The surface covered by the binder lay on an ImmA/IrrE family metallo-endopeptidase from Bifidobacterium. It comprised the target's N-terminal helix, a neighbouring strand, and a loop leading into another helix, with exposed tyrosines set among mostly basic side chains. The binder was a 90-residue helical minibinder. All structures were computed, and every statement about binding rests on a prediction for the interface, not on a measurement.

Target sequence: MTYGQMRGYAASLGVDVCSDNLPDDKQGMYVRSLNLIVIERDTTYRVKRCALAHELVHWEYRDAMCGGVAGMKGERRARLLAASLLVSSAEYAGAEELYDGERLCMASELDVTVQVLDDYRELVLPRFMVV

Starting binder sequence: MREVLDKLRRGVSSRRELQELHREYYRAADDFVEAVERGRLRGPEAAETYREVLEAFEELEREARRFGLRPLRDAIEAAQYAVEAYRRKQ

In the starting model, binder helix 2 presented D30 and D31 to target R41, and E34 and E37 to target R7. Binder helix 4 laid D74, E77, A78 and Y81 against target Y45 and continued along the target's N-terminal helix. Each variant was compared with its parent, the best design up to that point.

## T49S

T49S left the predicted stability of the complex essentially unchanged. Position 49, in binder helix 3, made no lasting contact with the target as either threonine or serine. Elsewhere, binder E34 settled against target S19 and binder E77 hydrogen-bonded to the backbone of target Y3, without evident benefit. The parent was kept.

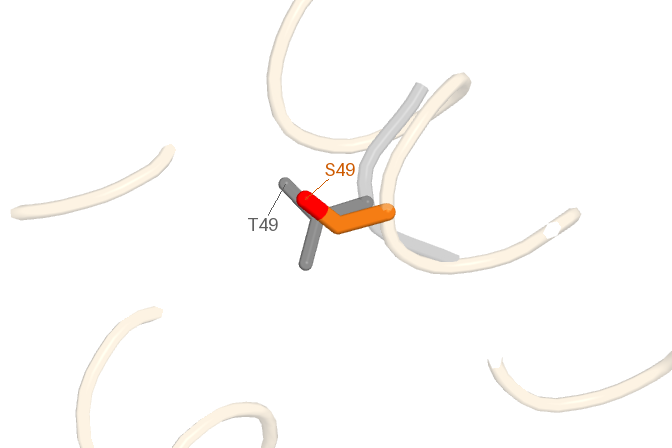
T49S, with no target residue near enough to draw; in the close-ups the old side chain is gray, the new one orange and target residues blue. Dashes in these pictures mark polar contacts in a single prediction; the text counts only contacts that most of the models share.

## D30Y

The D30Y variant underperformed the parent in silico. The aspartate in binder helix 2 had formed a salt bridge with target R41, whereas the tyrosine variant could not be placed reliably on the target. A bulky neutral ring was probably a poor replacement for a small acid among basic neighbours.

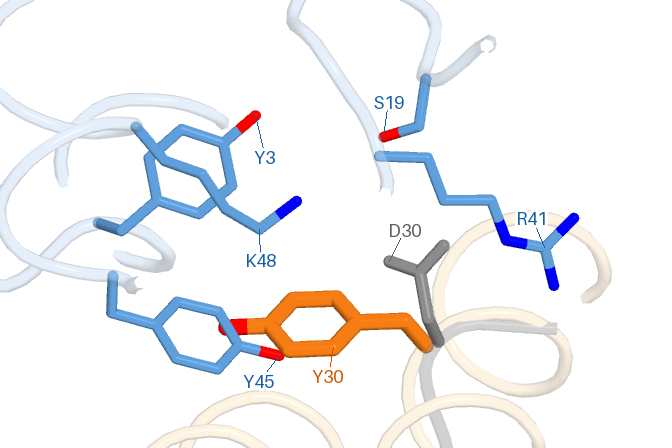
D30Y overlaid on the parent's pose, near target Y3, S19, R41, Y45 and K48.

## R27F/D31N/E37I

Together, R27F/D31N/E37I performed about as well as the parent in silico. Binder R27 had paired with target D42 while lying close to the like-charged R41; phenylalanine packed against both. N31 replaced a salt bridge to target R41 with a hydrogen bond, and I37 only grazed target R7, the former partner of E37. New links, from binder R23 to target D42 and binder D30 to target Y45, may have offset the losses. The substitutions were not adopted.

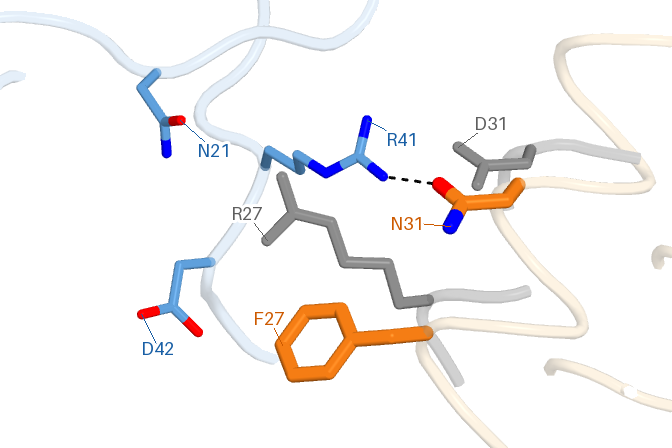
R27F and D31N beside target N21, R41 and D42.

## Y26A

Y26A was predicted neither to stabilize nor to destabilize the complex appreciably. The binder's helix 2 tyrosine had packed on target Y45 and K48 and hydrogen-bonded to K48 and the backbone of R41 and T43. Alanine kept only a faint contact with Y45. The tyrosine therefore seemed to contribute less than its contacts suggested, although it remained in the parent.

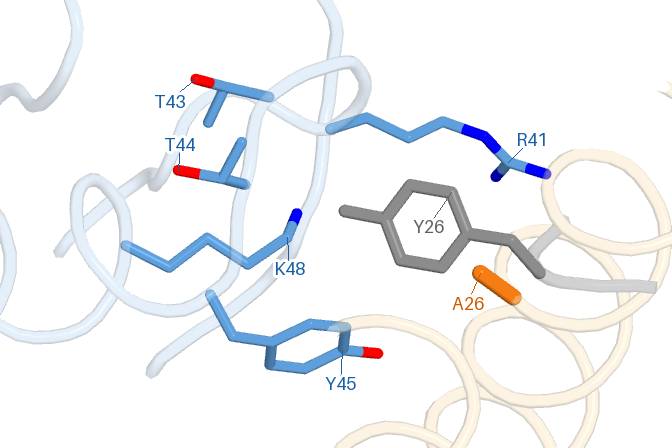
Y26A with target R41, T43, T44, Y45 and K48.

## D30S/Y81M/R88F

The combination D30S/Y81M/R88F was predicted to destabilize the complex, and its binding mode was uncertain. It altered the binder's salt bridge to target R41, the ring lying against target Y3, G4, R7 and Y45, and the arginine resting on target G8. Losing either the acid or the flat ring could have been costly, but their effects were not separable.

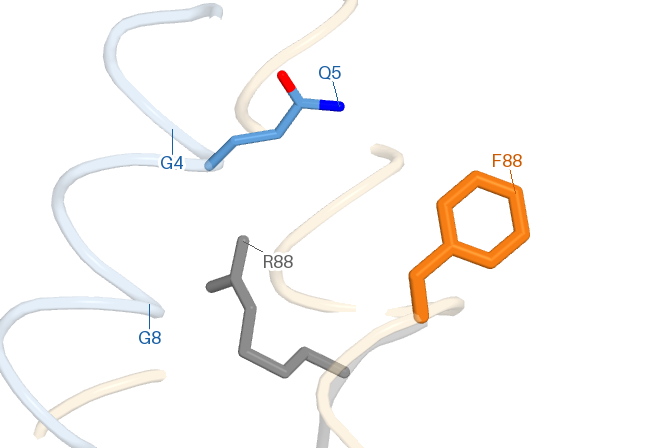
R88F superimposed on the parent's pose, with target G4, Q5 and G8.

## E34Q/E84K/R88K

With E34Q/E84K/R88K, the binder underperformed in silico and yielded no dependable model of the complex. In the parent, E34 had paired with target R7, E84 had hydrogen-bonded to target T2, and R88 had touched target G8. Neutralizing one acid and reversing another made the binder more positive, which plausibly suited this basic surface poorly.

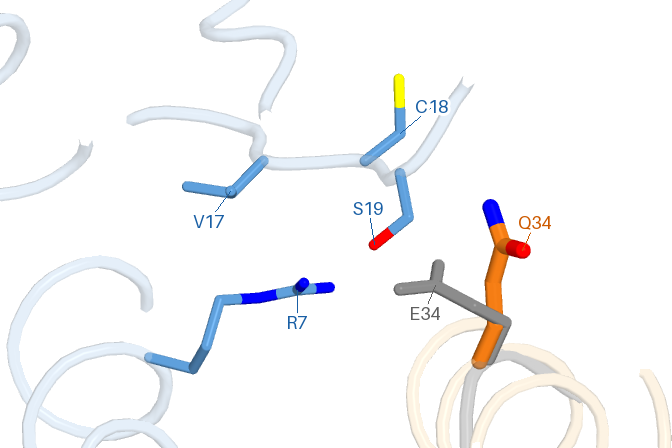
E34Q placed on the parent's pose, near target R7, V17, C18 and S19.

## E37Q/E84T

E37Q/E84T also fell below the parent in silico. Both replacements were polar but uncharged, and took away the carboxylates that had engaged target R7 and T2, respectively. No trustworthy pose emerged. Because binder E37 had been replaced earlier without net cost, E84T was the likelier cause, though it was not tested alone.

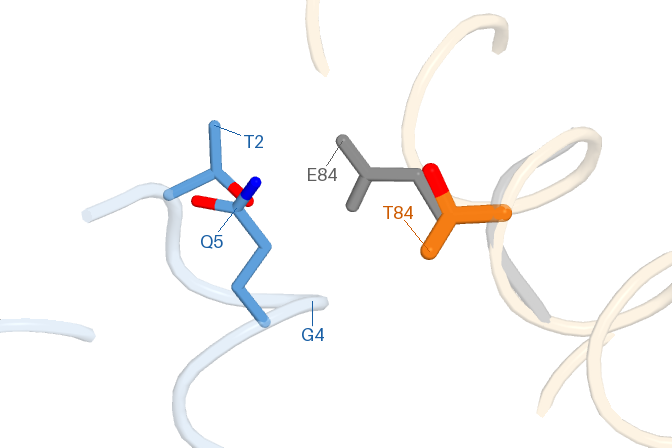
E84T overlaid on the parent's pose, beside target T2, G4 and Q5.

## D74F

Predicted stability dropped with D74F. This aspartate in binder helix 4 had packed against target T44 and hydrogen-bonded to the backbone of Y45, at the start of a target helix, where small acids often serve as caps. A phenylalanine side chain cannot accept such a bond, which may explain why the variant's placement was unresolved.

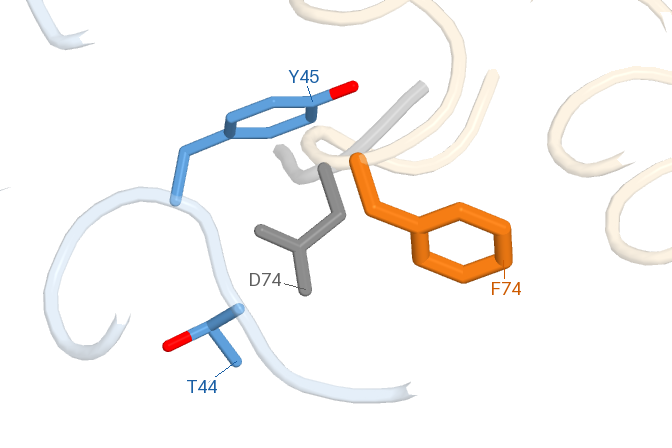
D74F next to target T44 and Y45.

## E77A/R88T

The pair E77A/R88T was predicted to destabilize the complex. Binder E77 had rested on target Y45 and formed a salt bridge with target R49, albeit near the acidic D111; binder R88 had reached target G8. Shortening both side chains presumably sacrificed these contacts, but the model was too uncertain to show which mattered.

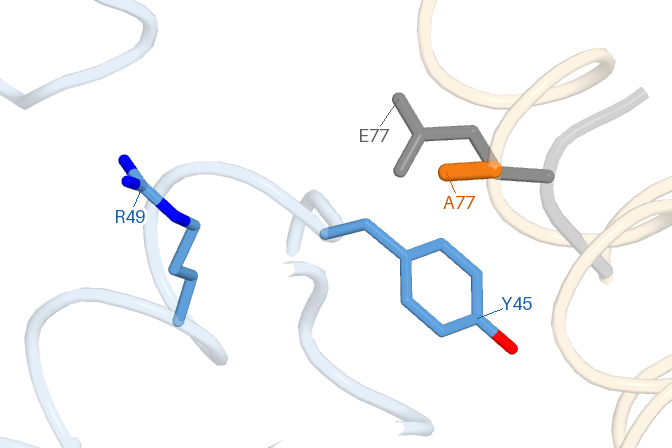
E77A with target Y45 and R49.

## D74E/E84R

D74E/E84R underperformed the parent in silico, with no well-defined pose. Glutamate preserved the charge at binder position 74, but its extra methylene may have misaligned the bond to the backbone of target Y45. Arginine simultaneously reversed the charge facing target T2, so the result did not establish a strict need for aspartate.

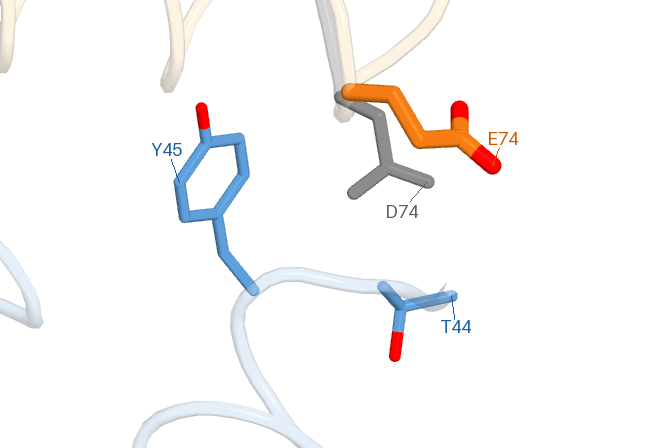
D74E superimposed on the parent's pose, with target T44 and Y45.

## E84F

On its own, E84F was predicted to destabilize the complex. The binder's glutamate had hydrogen-bonded to target T2, and without it the binder was not docked convincingly. Lysine, threonine and arginine had also appeared here in underperforming variants, consistent with a preference for an acid near the positive end of the target's first helix dipole.

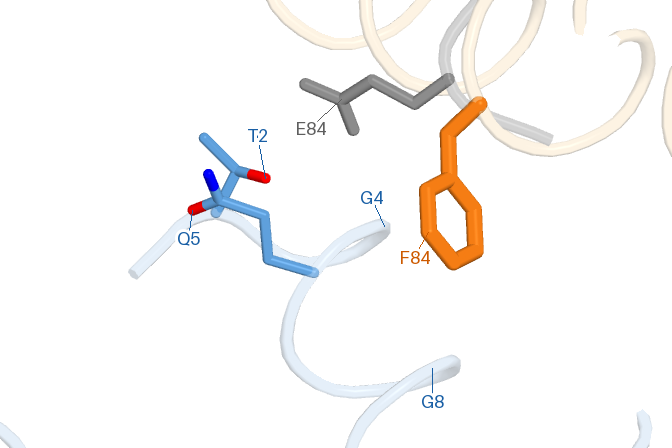
E84F facing target T2, G4, Q5 and G8.

## Y81W

Y81W outperformed the parent in silico by a wide margin. Tryptophan in binder helix 4 packed on the same target residues as tyrosine, namely Y3, G4, R7 and Y45, but gave up the hydrogen bond to R7. The larger ring probably filled the space over the glycine more completely. Binder D30 also gained a salt bridge with target K48, while binder E77 bonded to the backbone of target Y3 and moved away from R49 and D111. This variant became the parent.

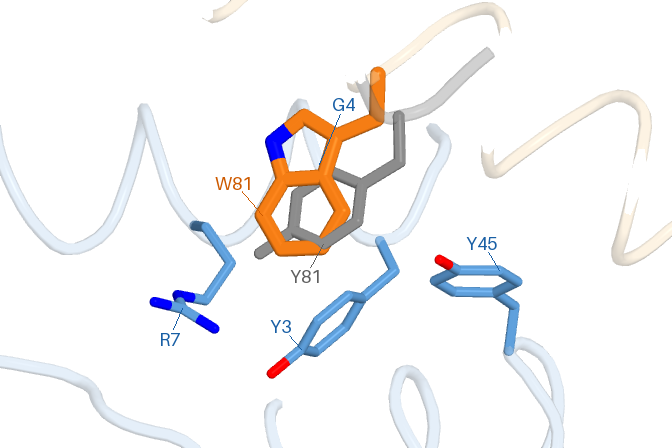
Y81W among target Y3, G4, R7 and Y45.

## V33A/T49S

V33A/T49S was predicted to stabilize the complex greatly, and both substitutions were carried forward. Neither position, in binder helices 2 and 3, contacted the target consistently before or after. However, binder E34 now packed on target C18 and S19, and binder R73 on target D111. The earlier neutrality of T49S pointed to V33A, perhaps through a subtle reseating of helix 2, but the background had changed and the contacts did not fully explain the gain.

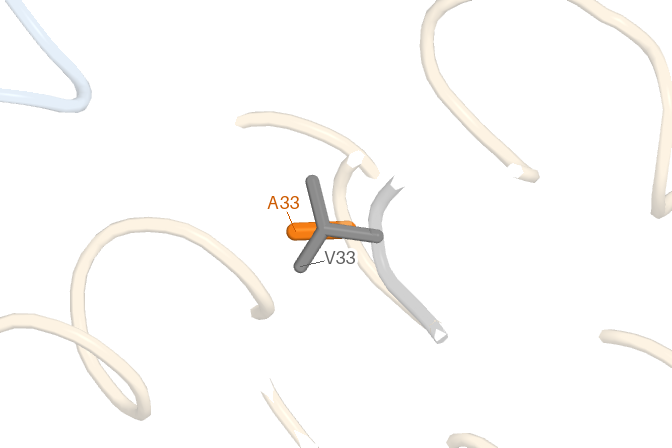
V33A, with no target residue close enough to be shown.

## Y26A/E34D/E58R

The Y26A/E34D/E58R variant outperformed its parent in silico and replaced it. Binder Y26 by then only brushed target Y45, as did alanine, and position 58 in helix 3 stayed clear of the target. D34 kept the salt bridge with target R7 and the backbone bond and packing at S19, but lost contact with C18 and the hydroxyl of S19. The salt bridge from binder R38 to target D16 also disappeared. A shorter, less flexible acid may have helped, although the contacts offered no clear explanation.

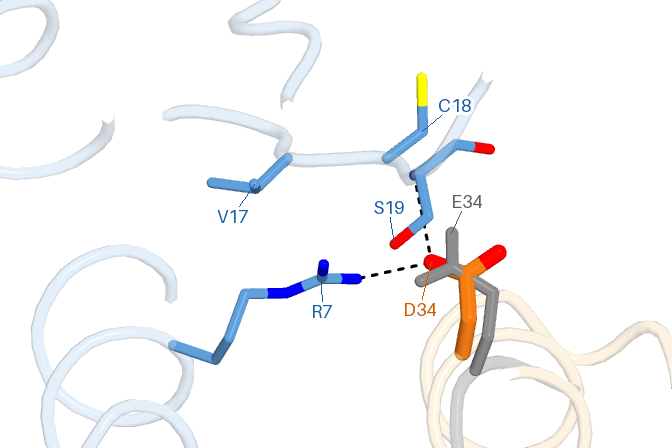
E34D beside target R7, V17, C18 and S19.

## R27Q/D30T/A78N

A large destabilization was predicted for R27Q/D30T/A78N, and no credible pose was obtained. The substitutions removed the charges pairing binder R27 with target D42 and binder D30 with target K48; D30 had also hydrogen-bonded to target Y45. Asparagine introduced a larger, polar group where binder A78 had fitted against that tyrosine. Lost charge pairing and crowding could both have contributed.

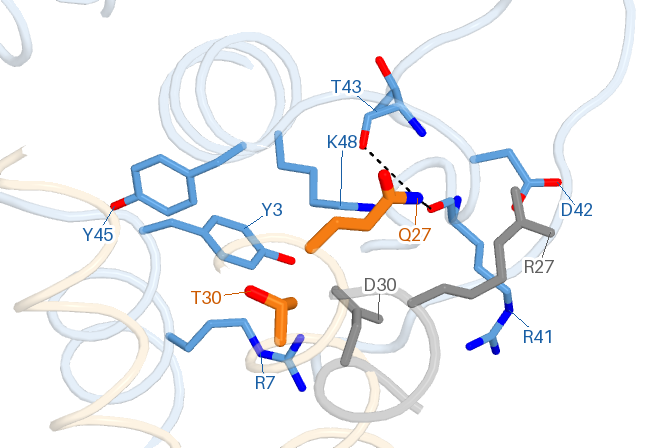
D30T and R27Q with target Y3, R7, R41, D42, Y45 and K48.

## D34T/E37L/R73W

D34T/E37L/R73W underperformed severely in silico. The binder adopted a different pose, in which T34 and L37 had no persistent contacts, whereas the acids they replaced had both engaged target R7. In place of the salt bridge from R73 to target D111, W73 packed on target D25, Q27, T113 and Q115 and bonded to the D25 backbone. Losing the acidic hold on R7 may have released the original arrangement, and the new contacts evidently did not compensate.

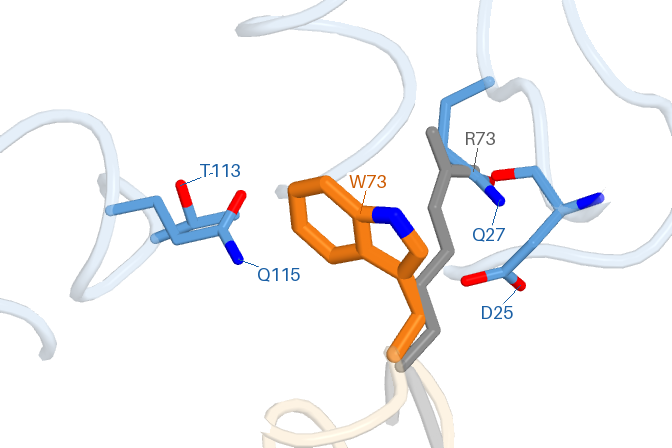
R73W with target D25, Q27, T113 and Q115, the parent binder laid onto the new pose.

## R27M/D34E

R27M/D34E was predicted to destabilize the complex, so the parent was retained. Binder M27 lost the arginine's contacts with target R41 and D42. E34 kept the bridge to target R7 and regained its fuller contact with C18 and S19, and binder R38 again paired with target D16. Meanwhile, binder D30 ceased packing on target Y45. Either substitution could have been responsible; a richer network around position 34 did not ensure a better prediction.

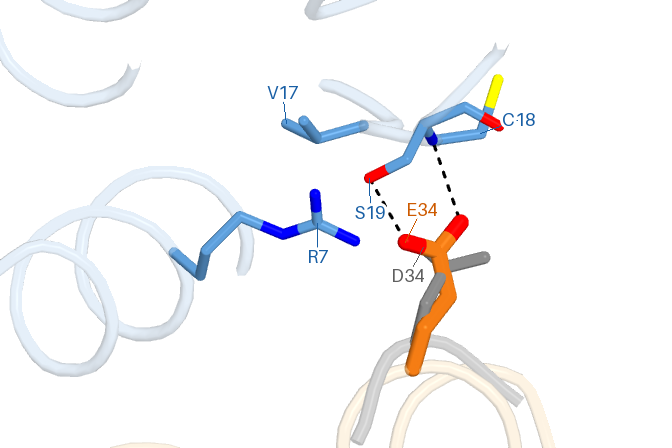
D34E near target R7, V17, C18 and S19.

## The resulting design

The best design carried Y26A/V33A/E34D/T49S/E58R/Y81W. It far outperformed the starting binder in silico, and its interface was modelled with confidence.

Final binder sequence: MREVLDKLRRGVSSRRELQELHREYARAADDFADAVERGRLRGPEAAESYREVLEAFRELEREARRFGLRPLRDAIEAAQWAVEAYRRKQ

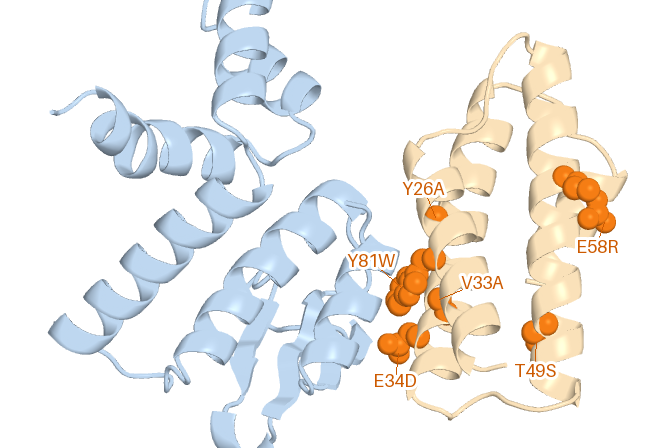
The final complex, with the target pale blue, the binder pale orange and side chains differing from the start as orange spheres.

The predictions favored a large aromatic residue at binder position 81, with tryptophan covering target Y3, G4, R7 and Y45, and a small neighbour, A78, against Y45. Around this core they favored acids on the binder: D30 for target K48 and Y45, D34 for R7 and S19, D74 for the Y45 backbone, E77 for R49 and the Y3 backbone, and E84 for the N-terminal helix. Binder R27 and R73 complemented target D42 and D111. Binder positions 26, 31 and 37 appeared more tolerant, and alanine at 33 accompanied a large predicted gain without touching the target.

The clearest changes to avoid, each tested alone, were aromatic replacements of binder D30, D74 and E84. Combined substitutions also argued, less specifically, against stripping several charges from the interface or adding positive charge opposite this largely basic surface.